# Shaping an antibody Fv against the MPN domain of Tbd_2588

An arginine on a surface loop, offering both a positive charge and a long side chain to pack against, marked this site on the MPN domain of UPF0758 protein Tbd_2588 from Thiobacillus denitrificans. All structures and binding outcomes here were predicted by a model, and none was measured in the laboratory.

Target sequence: ALSSPAAVRDYLRLILRDKEYEVFCCVFLNAQNRVIAVEELFRGTLTQTSVYPREIVKRALAHNAAAMILAHNHPSGVNEPSQADRSLTRRLAEALALVDIRVLDHFIIAGASALSFAEAGHL

Starting Fv: VH: EVQLVESGGGLVQPGGSLRLSCAASGFTFSKRHMNWVRQAPGKGLEWVGQIRSKPNSYTTHYAESVKGRFTISRDDSKNSLYLQMNSLKTEDTAVYYCARDNYNLHNTIKYWGQGTTVTVSS VL: DIVMTQTPLSLSVTPGQPASISCKSSQSPLAKYISKWLNWVLQKPGQSPQRLIYELSKRDSGVPDRFSGSGSGTDFTLKISRVEAEDVGVYYCMQDLADPTFGQGTKLEIK

Computed backbone of the complex, before any changes:
């Protein structure tokens, strides 16, 4: 069972590292930053038009989340965010903030490695 | 302008109960999470608990030191926040502040009331 | 809970001289996220607390530029470049990443 954001990174690495296609996951947290749910919400190339903020907001509200961690993988193995990744993350963080939901981090899983947006200064 | 005014403090014996109120104005109360923070005489600040806004289903959570004894509630029609304190102990003696977070992405506690004093003694 | 530890707990400063207050958070799985939610709060004598710095280093409206916040990891600092008489009070660091916790406070006095 996932009880904290720290355990989430290791879990996401395990489930996403070997995927042959991009998968976008959301980790929903309560006000004490404990994990409520983890959902895979989109498969395929991530773009602003393929990841729908409306749908992510609906899922977050259904869980009554207070915070979130975002994640996706790069099957190519490139451990850096694209411009599209950064733009999408900004849009999602802004949309979620309007409904009082914090985006704590966004992980990119590339093979055995994981990049944190927060640690890299992208959040 | 944002204003928060606490009331209901007083002297009470250990094991007793007391209910604090906070009257809010200058903002849309139903959209904001509200907090109680206390300060024992000569001591630092201690967060007591939070009640989340109506869109967040009014969920509550509490510091371990008060869990099970204190209950936070609100009445959005009266722009009022409440703290029901039961089974009071001498260590609950403090000035109690109601506090509101700021708006949007950068929200932490920003707005504080003047405080109301609770004294728990024999 | 994330424990915030301040040093010094008391500071006596000659007007016009600098002051520096340290705040350290406990180690935790959440420690890397604390800086974005790190705040400094001032309580002047006889007054309610007021937020001074948010998001580690951003000054609230009306806060003079002689106040600056900084830090990384678990170590955070509030600096006052030139202390003035109006700066007297108790300074608290506070994290609001999780359930808020405050440092013990640092009482600033004028010598």

Numbering runs sequentially along each chain. Antibody residues are labelled heavy or light, and all others belong to the target, including that arginine, Arg102. Each mutant was built on and compared with the baseline, the best design up to that point.

## 1. Heavy Asn104→His and light Leu97→Ile

Heavy Asn104 in CDR-H3 grazed Ala97 and Leu98, while light Leu97 in CDR-L3 made backbone hydrogen bonds to Asn33 and Arg102. The mutant was predicted to bind less tightly than the baseline. The isoleucine kept those bonds and reached Leu104, but heavy Leu105 lost its packing against Ala97, suggesting a disturbed CDR-H3. Neither mutation was kept.

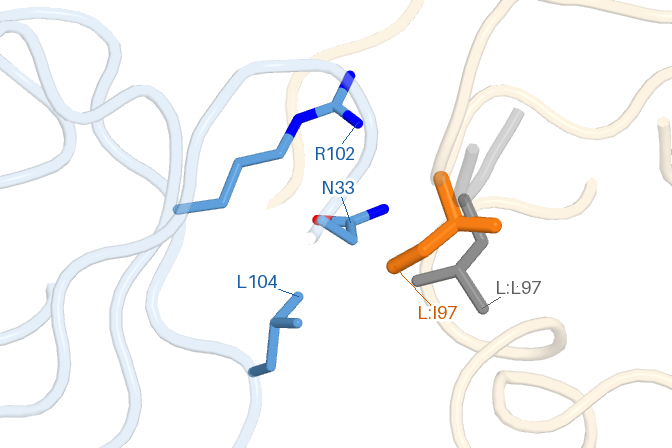
Light Leu97→Ile, with the old side chain gray, the new one orange, and target Asn33, Arg102 and Leu104 blue. Throughout, dashed lines are the polar contacts of just the one model drawn; the text counts only contacts that most of the models share.

## 2. Light Lys36→Trp and light Asp96→Ile

Light Lys36 in CDR-L1 brushed Leu123, and light Asp96 in CDR-L3 held Arg102 through a salt bridge and a backbone hydrogen bond. In the prediction, this pair performed far worse than the baseline and was dropped. No reliable pose emerged. Losing the arginine's charge partner was a plausible cause, though the bulky tryptophan could have contributed.

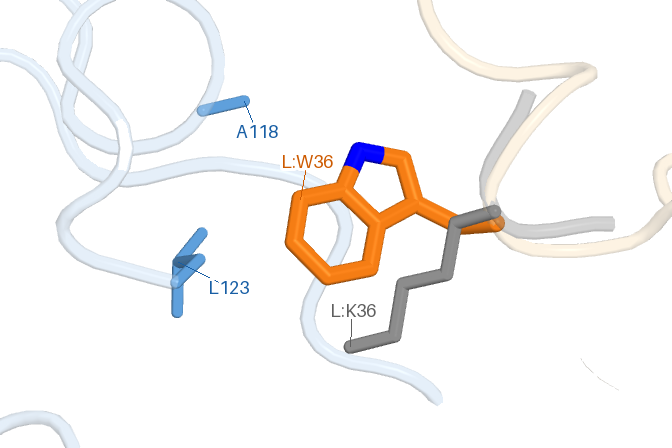
Light Lys36→Trp with target Ala118 and Leu123.

## 3. Heavy Arg52→Phe

Heavy Arg52 in CDR-H2 rested against Ala31. With phenylalanine there, predicted affinity fell sharply, so the arginine stayed. The complex could not be modelled confidently; a rigid, nonpolar ring may have been a poor substitute for a flexible hydrogen-bond donor.

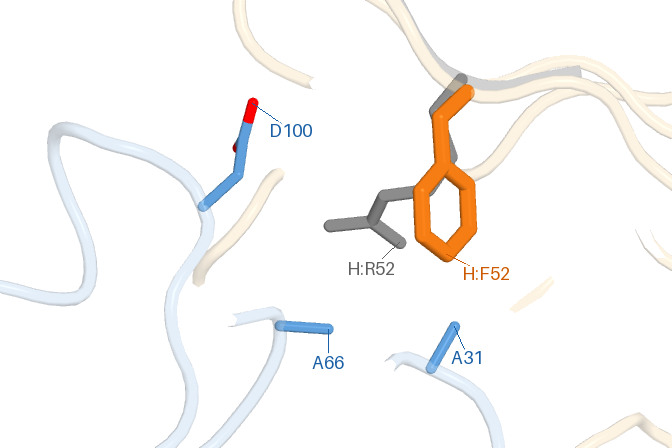
Heavy Arg52→Phe laid onto the baseline pose, with target Ala31, Ala66 and Asp100.

## 4. Light Trp37→Phe

Light Trp37 in CDR-L1 lay against Arg102. The modelled complex was much weaker, and the mutation was discarded. Phenylalanine packed against Arg102 and Leu104, but heavy Asn107 lost its backbone hydrogen bond to Arg102 and heavy Leu105 left Ala97. The larger indole probably helped seat the arginine against CDR-H3.

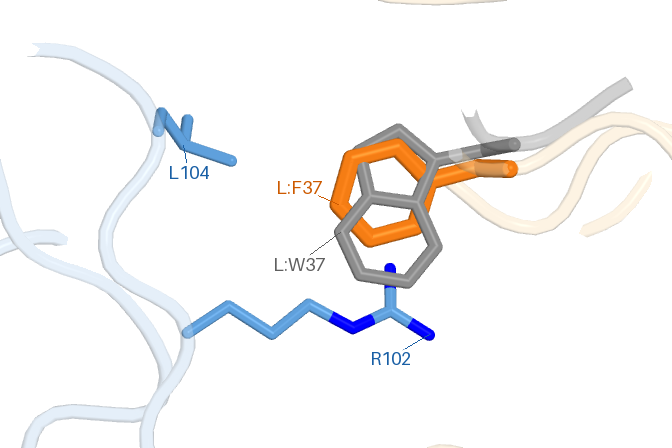
Light Trp37→Phe with target Arg102 and Leu104.

## 5. Light Lys36→Val and light Trp37→Arg

These mutations replaced the lysine near Leu123 and the tryptophan against Arg102. The mutant was computed to perform far worse than the baseline and was set aside. Its pose was uncertain, but a positive charge beside Arg102 would likely repel it. The valine's share could not be separated.

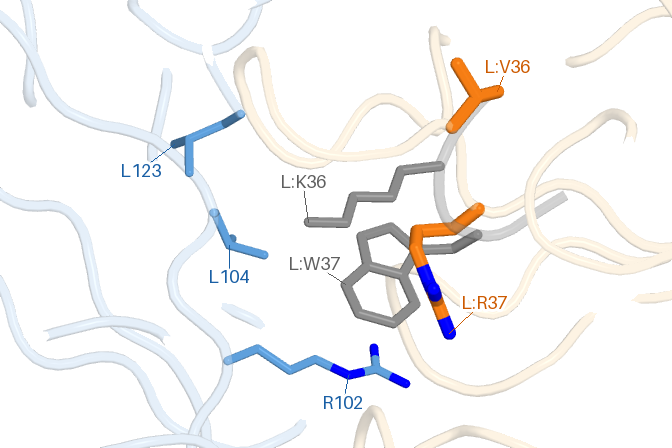
Light Trp37→Arg and light Lys36→Val laid onto the baseline pose, with target Arg102, Leu104 and Leu123.

## 6. Light Tyr33→Leu

Light Tyr33 in CDR-L1 packed against Leu104, Asp105 and Ala118 and hydrogen-bonded to Asp105. Expected affinity dropped steeply, and the tyrosine was retained. The model found no dependable placement, perhaps because leucine supplied neither a flat ring nor a hydroxyl.

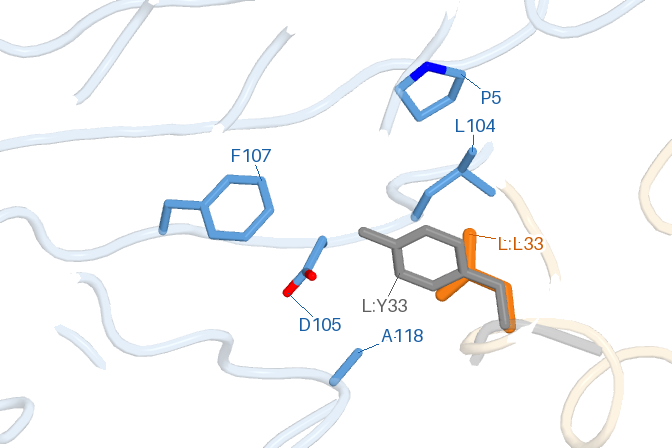
Light Tyr33→Leu laid onto the baseline pose, with target Leu104, Asp105 and Ala118.

## 7. Heavy Ser57→Asn and light Asp96→Lys

Heavy Ser57 in CDR-H2 skimmed Asn64, while light Asp96 paired with Arg102. Predicted binding was looser than the baseline's, and both mutations were rejected. The asparagine still only skimmed Asn64, whereas the lysine put a like charge beside Arg102, and heavy Asn107 lost its bond to that arginine. Repulsion seemed the likelier cause.

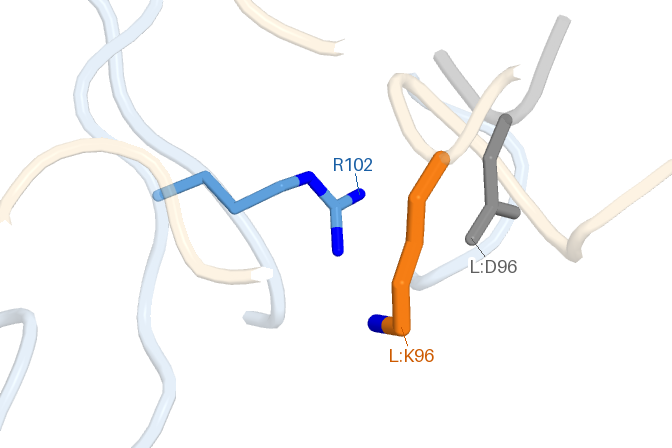
Light Asp96→Lys with target Arg102.

## 8. Heavy Asn104→Ser

Heavy Asn104 had only glancing contact with the helical residues Ala97 and Leu98. The serine mutant performed better in the prediction and became the baseline. Serine itself just grazed Ala97, but heavy His33, heavy Arg52 and heavy Asn56 gained hydrogen bonds to the backbones of Asp100, Ala65 and Val99, respectively. The smaller residue may have let the heavy chain settle differently, at the cost of some packing on Gln32 and Ala97.

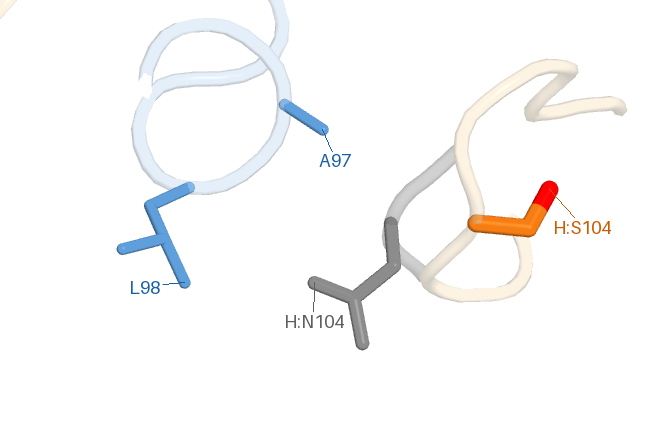
Heavy Asn104→Ser with target Ala97 and Leu98.

## 9. Heavy Asp101→Asn and heavy Leu105→Val

Within CDR-H3, heavy Asp101 had no steady target contact, and heavy Leu105 leaned on Ala93 and Glu94. Predicted affinity increased, and both mutations were carried forward. Valine added packing against Ala97, the new asparagine brushed Arg102, and heavy Asn107 gained a hydrogen bond to Asp100. A closer fit to the helix or less negative charge near Asp100 could have helped.

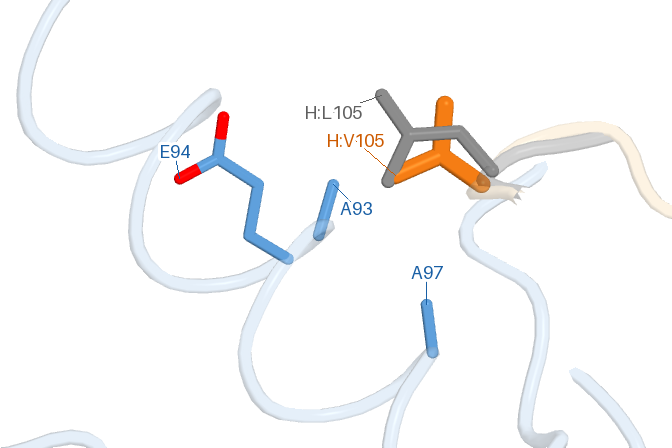
Heavy Leu105→Val with target Ala93, Glu94 and Ala97.

## 10. Light Asp96→Ser

Here the aspartate that bridged to Arg102 was changed alone. The complex was predicted to be less tight, so the baseline stood. Serine hardly reached Arg102, and heavy Asn107 also lost its hydrogen bonds to it. As the isoleucine and lysine mutants had suggested, the carboxylate appeared to hold the arginine in place.

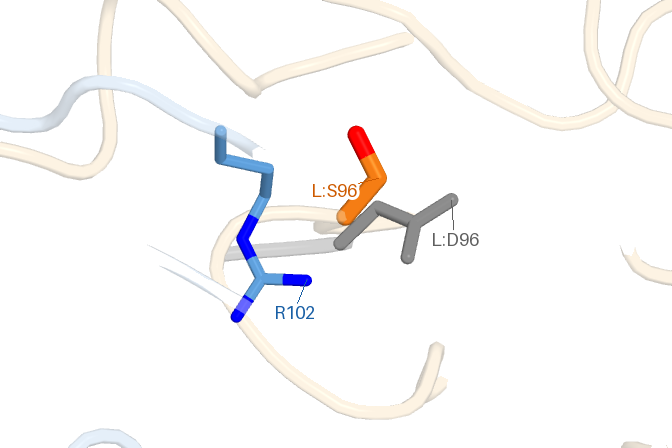
Light Asp96→Ser with target Arg102.

## 11. Light Leu30→Val and light Trp37→Met

In CDR-L1, light Leu30 contacted Pro5 and Asn33, and light Trp37 covered Arg102 and Leu104. The mutant fared far worse than the baseline in the model and was abandoned. No trustworthy pose was available to explain this, although the result matched the earlier replacements of the tryptophan.

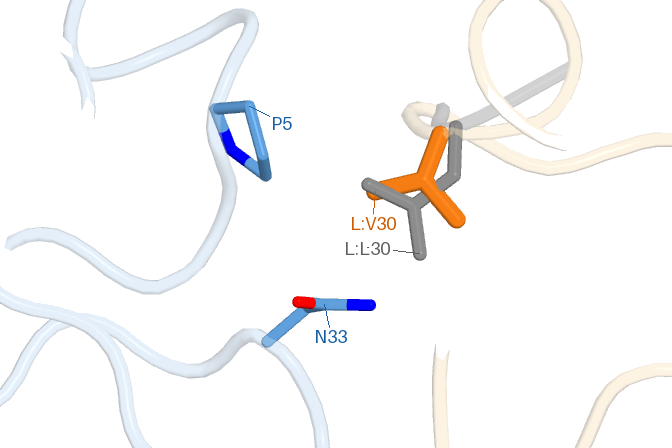
Light Leu30→Val with target Pro5 and Asn33.

## 12. Heavy Pro55→Leu and heavy Val105→Ile

Heavy Pro55 in CDR-H2 sat against Val99, and heavy Val105 against Ala93, Glu94 and Ala97. Computed affinity rose, making this mutant the baseline. Leucine only grazed Leu61 and Val99, and isoleucine kept just Ala93 and Glu94, so direct packing did not explain the gain.

Rearranged hydrogen bonds may have done so. Heavy Arg52 switched from the backbone of Ala65 to that of Asp100, heavy His33 gained a bond to Asp100 as heavy Asn107 lost one, and heavy Ser57 bonded to Asn64.

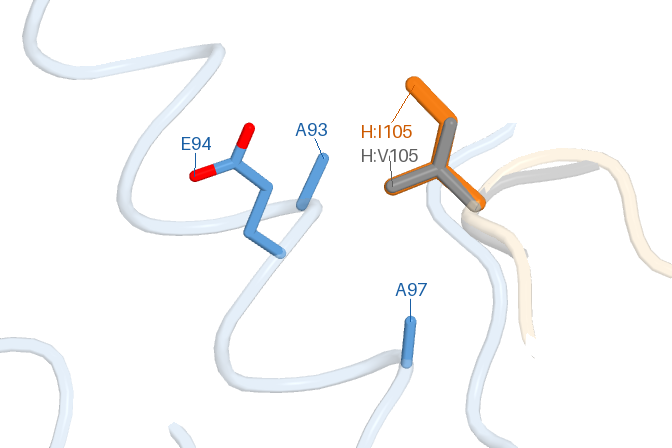
Heavy Val105→Ile with target Ala93, Glu94 and Ala97.

## 13. Light Lys32→Ser

Light Lys32 in CDR-L1 packed against Pro5 and Glu119 and formed salt bridges with Asp105 and Glu119. The mutant was predicted to bind about as tightly as the baseline, which stayed unchanged. Serine retained only a faint contact with Pro5. The salt bridges evidently added little, perhaps because water competed for those charges.

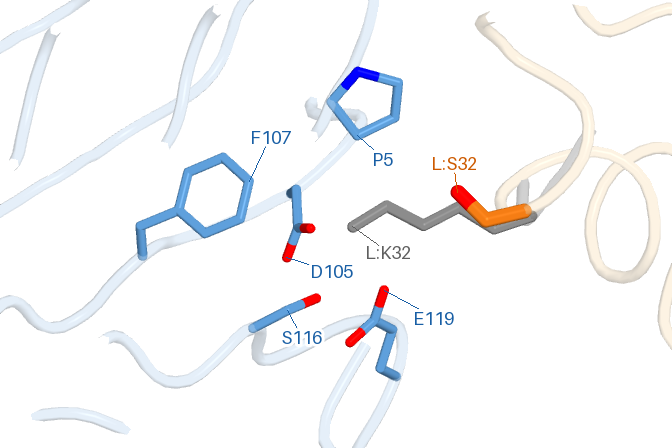
Light Lys32→Ser with target Pro5, Asp105 and Glu119.

## 14. Heavy Asn56→Val and light Pro29→Val

Heavy Asn56 in CDR-H2 hydrogen-bonded to the Val99 backbone, and light Pro29 in CDR-L1 rested on Ser4. Predicted performance was far below the baseline's, and neither mutation was adopted. The heavy valine packed against Asn64 and the light valine against Ser4 and Pro5, but hydrogen bonds to Val99, Asp100 and Asn64 disappeared. Added packing apparently could not replace that polar network.

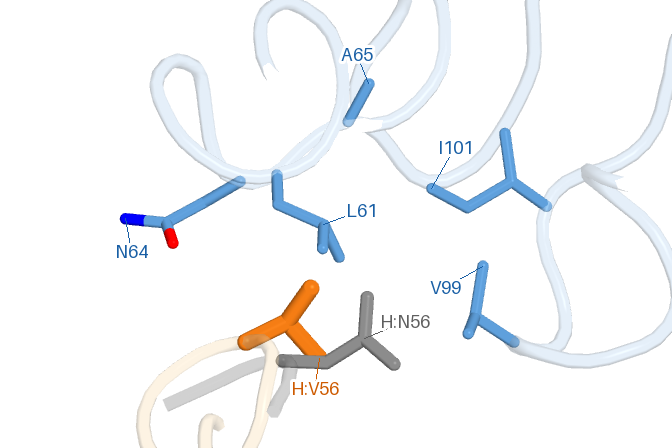
Heavy Asn56→Val with target Asn64, Ala65 and Val99.

## 15. Light Pro29→Thr and light Tyr33→His

Light Pro29 touched Ser4, while light Tyr33 lay against Pro5, Asp105 and Ala118, hydrogen-bonding to the aspartate. Modelled affinity decreased greatly, and the baseline was kept. The pose was unresolved. Histidine may have been too short to replace tyrosine, though losing proline could also have loosened the loop.

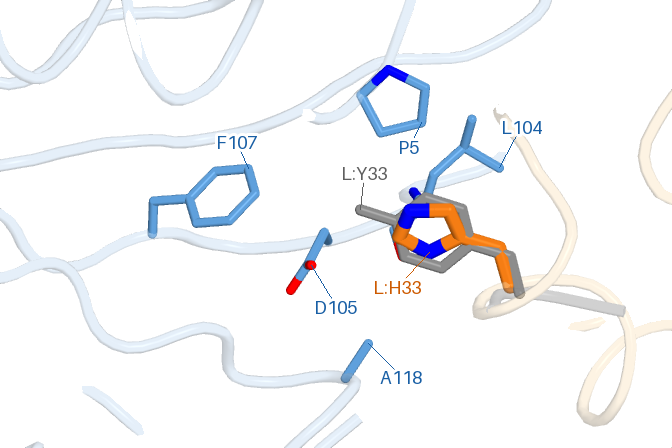
Light Tyr33→His with target Pro5, Asp105 and Ala118.

## 16. Heavy Ser104→Thr and light Ala98→Gly

Heavy Ser104 lightly touched Ala97, as light Ala98 in CDR-L3 did Asn33. The computed complex was less tight than the baseline, and the pair was dropped. Threonine still grazed Ala97, and glycine skimmed Ala31, Asn33 and Arg102. The contacts offered no clear explanation; extra bulk in CDR-H3 or a floppier CDR-L3 was possible.

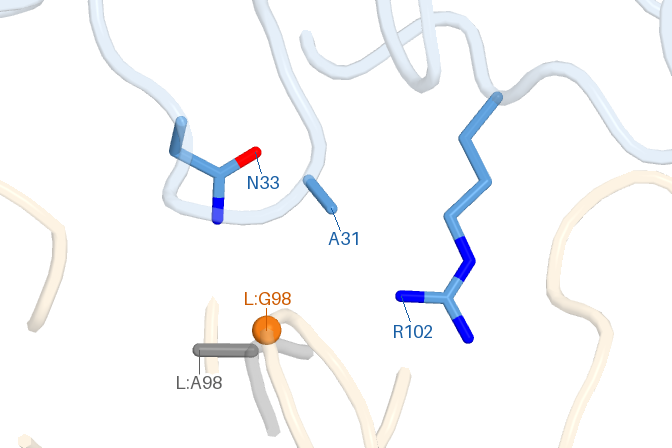
Light Ala98→Gly with target Ala31, Asn33 and Arg102.

## 17. Heavy Tyr103→Lys

Heavy Tyr103 in CDR-H3 packed against Leu98. Against the target, the mutant was predicted to perform far worse, and it was not kept. Lysine scarcely reached Ala97, and heavy His33 and heavy Arg52 lost hydrogen bonds to Asp100, despite new contacts elsewhere. The ring probably braced the heavy chain against the helix.

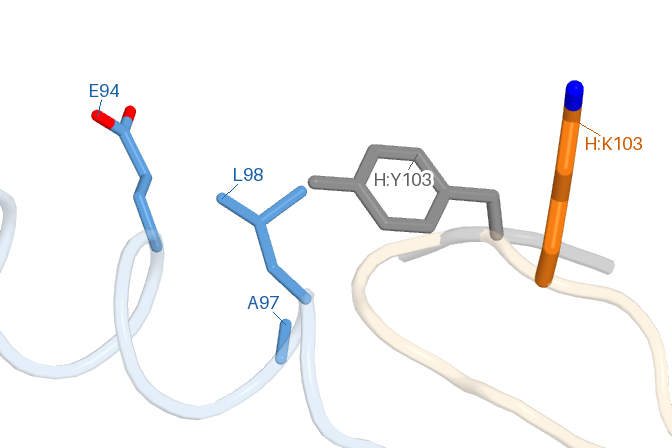
Heavy Tyr103→Lys with target Glu94, Ala97 and Leu98.

## The resulting design and the target's preferences

The best design was mutant 12, predicted to bind far better than the start. It carried heavy Pro55→Leu, heavy Asp101→Asn, heavy Asn104→Ser and heavy Leu105→Ile.

Final Fv: VH: EVQLVESGGGLVQPGGSLRLSCAASGFTFSKRHMNWVRQAPGKGLEWVGQIRSKLNSYTTHYAESVKGRFTISRDDSKNSLYLQMNSLKTEDTAVYYCARNNYSIHNTIKYWGQGTTVTVSS VL: DIVMTQTPLSLSVTPGQPASISCKSSQSPLAKYISKWLNWVLQKPGQSPQRLIYELSKRDSGVPDRFSGSGSGTDFTLKISRVEAEDVGVYYCMQDLADPTFGQGTKLEIK

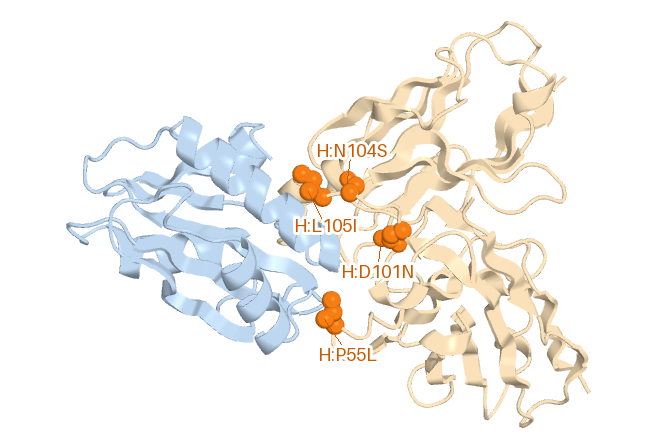
The final complex, with the target pale blue, the antibody pale orange and side chains that differ from the start as orange spheres.

The predictions favored surrounding Arg102 with an aspartate at light 96, a tryptophan at light 37, and hydrogen bonds from heavy Asn107 and the backbone of light Leu97. They also favored tyrosines at light 33, facing Asp105, and heavy 103, facing Leu98. Heavy His33, heavy Arg52, heavy Asn56 and heavy Ser57 supplied polar partners for Asp100, Val99 and Asn64.

Beside the helix, a small serine was preferred at heavy 104. Branched hydrophobic residues suited heavy 105, though they were tested only alongside other mutations, and the charge at light 32 appeared dispensable. The predictions argued against placing positive charge beside Arg102, shrinking or removing the interface aromatics, and trading hydrogen bonds for nonpolar packing.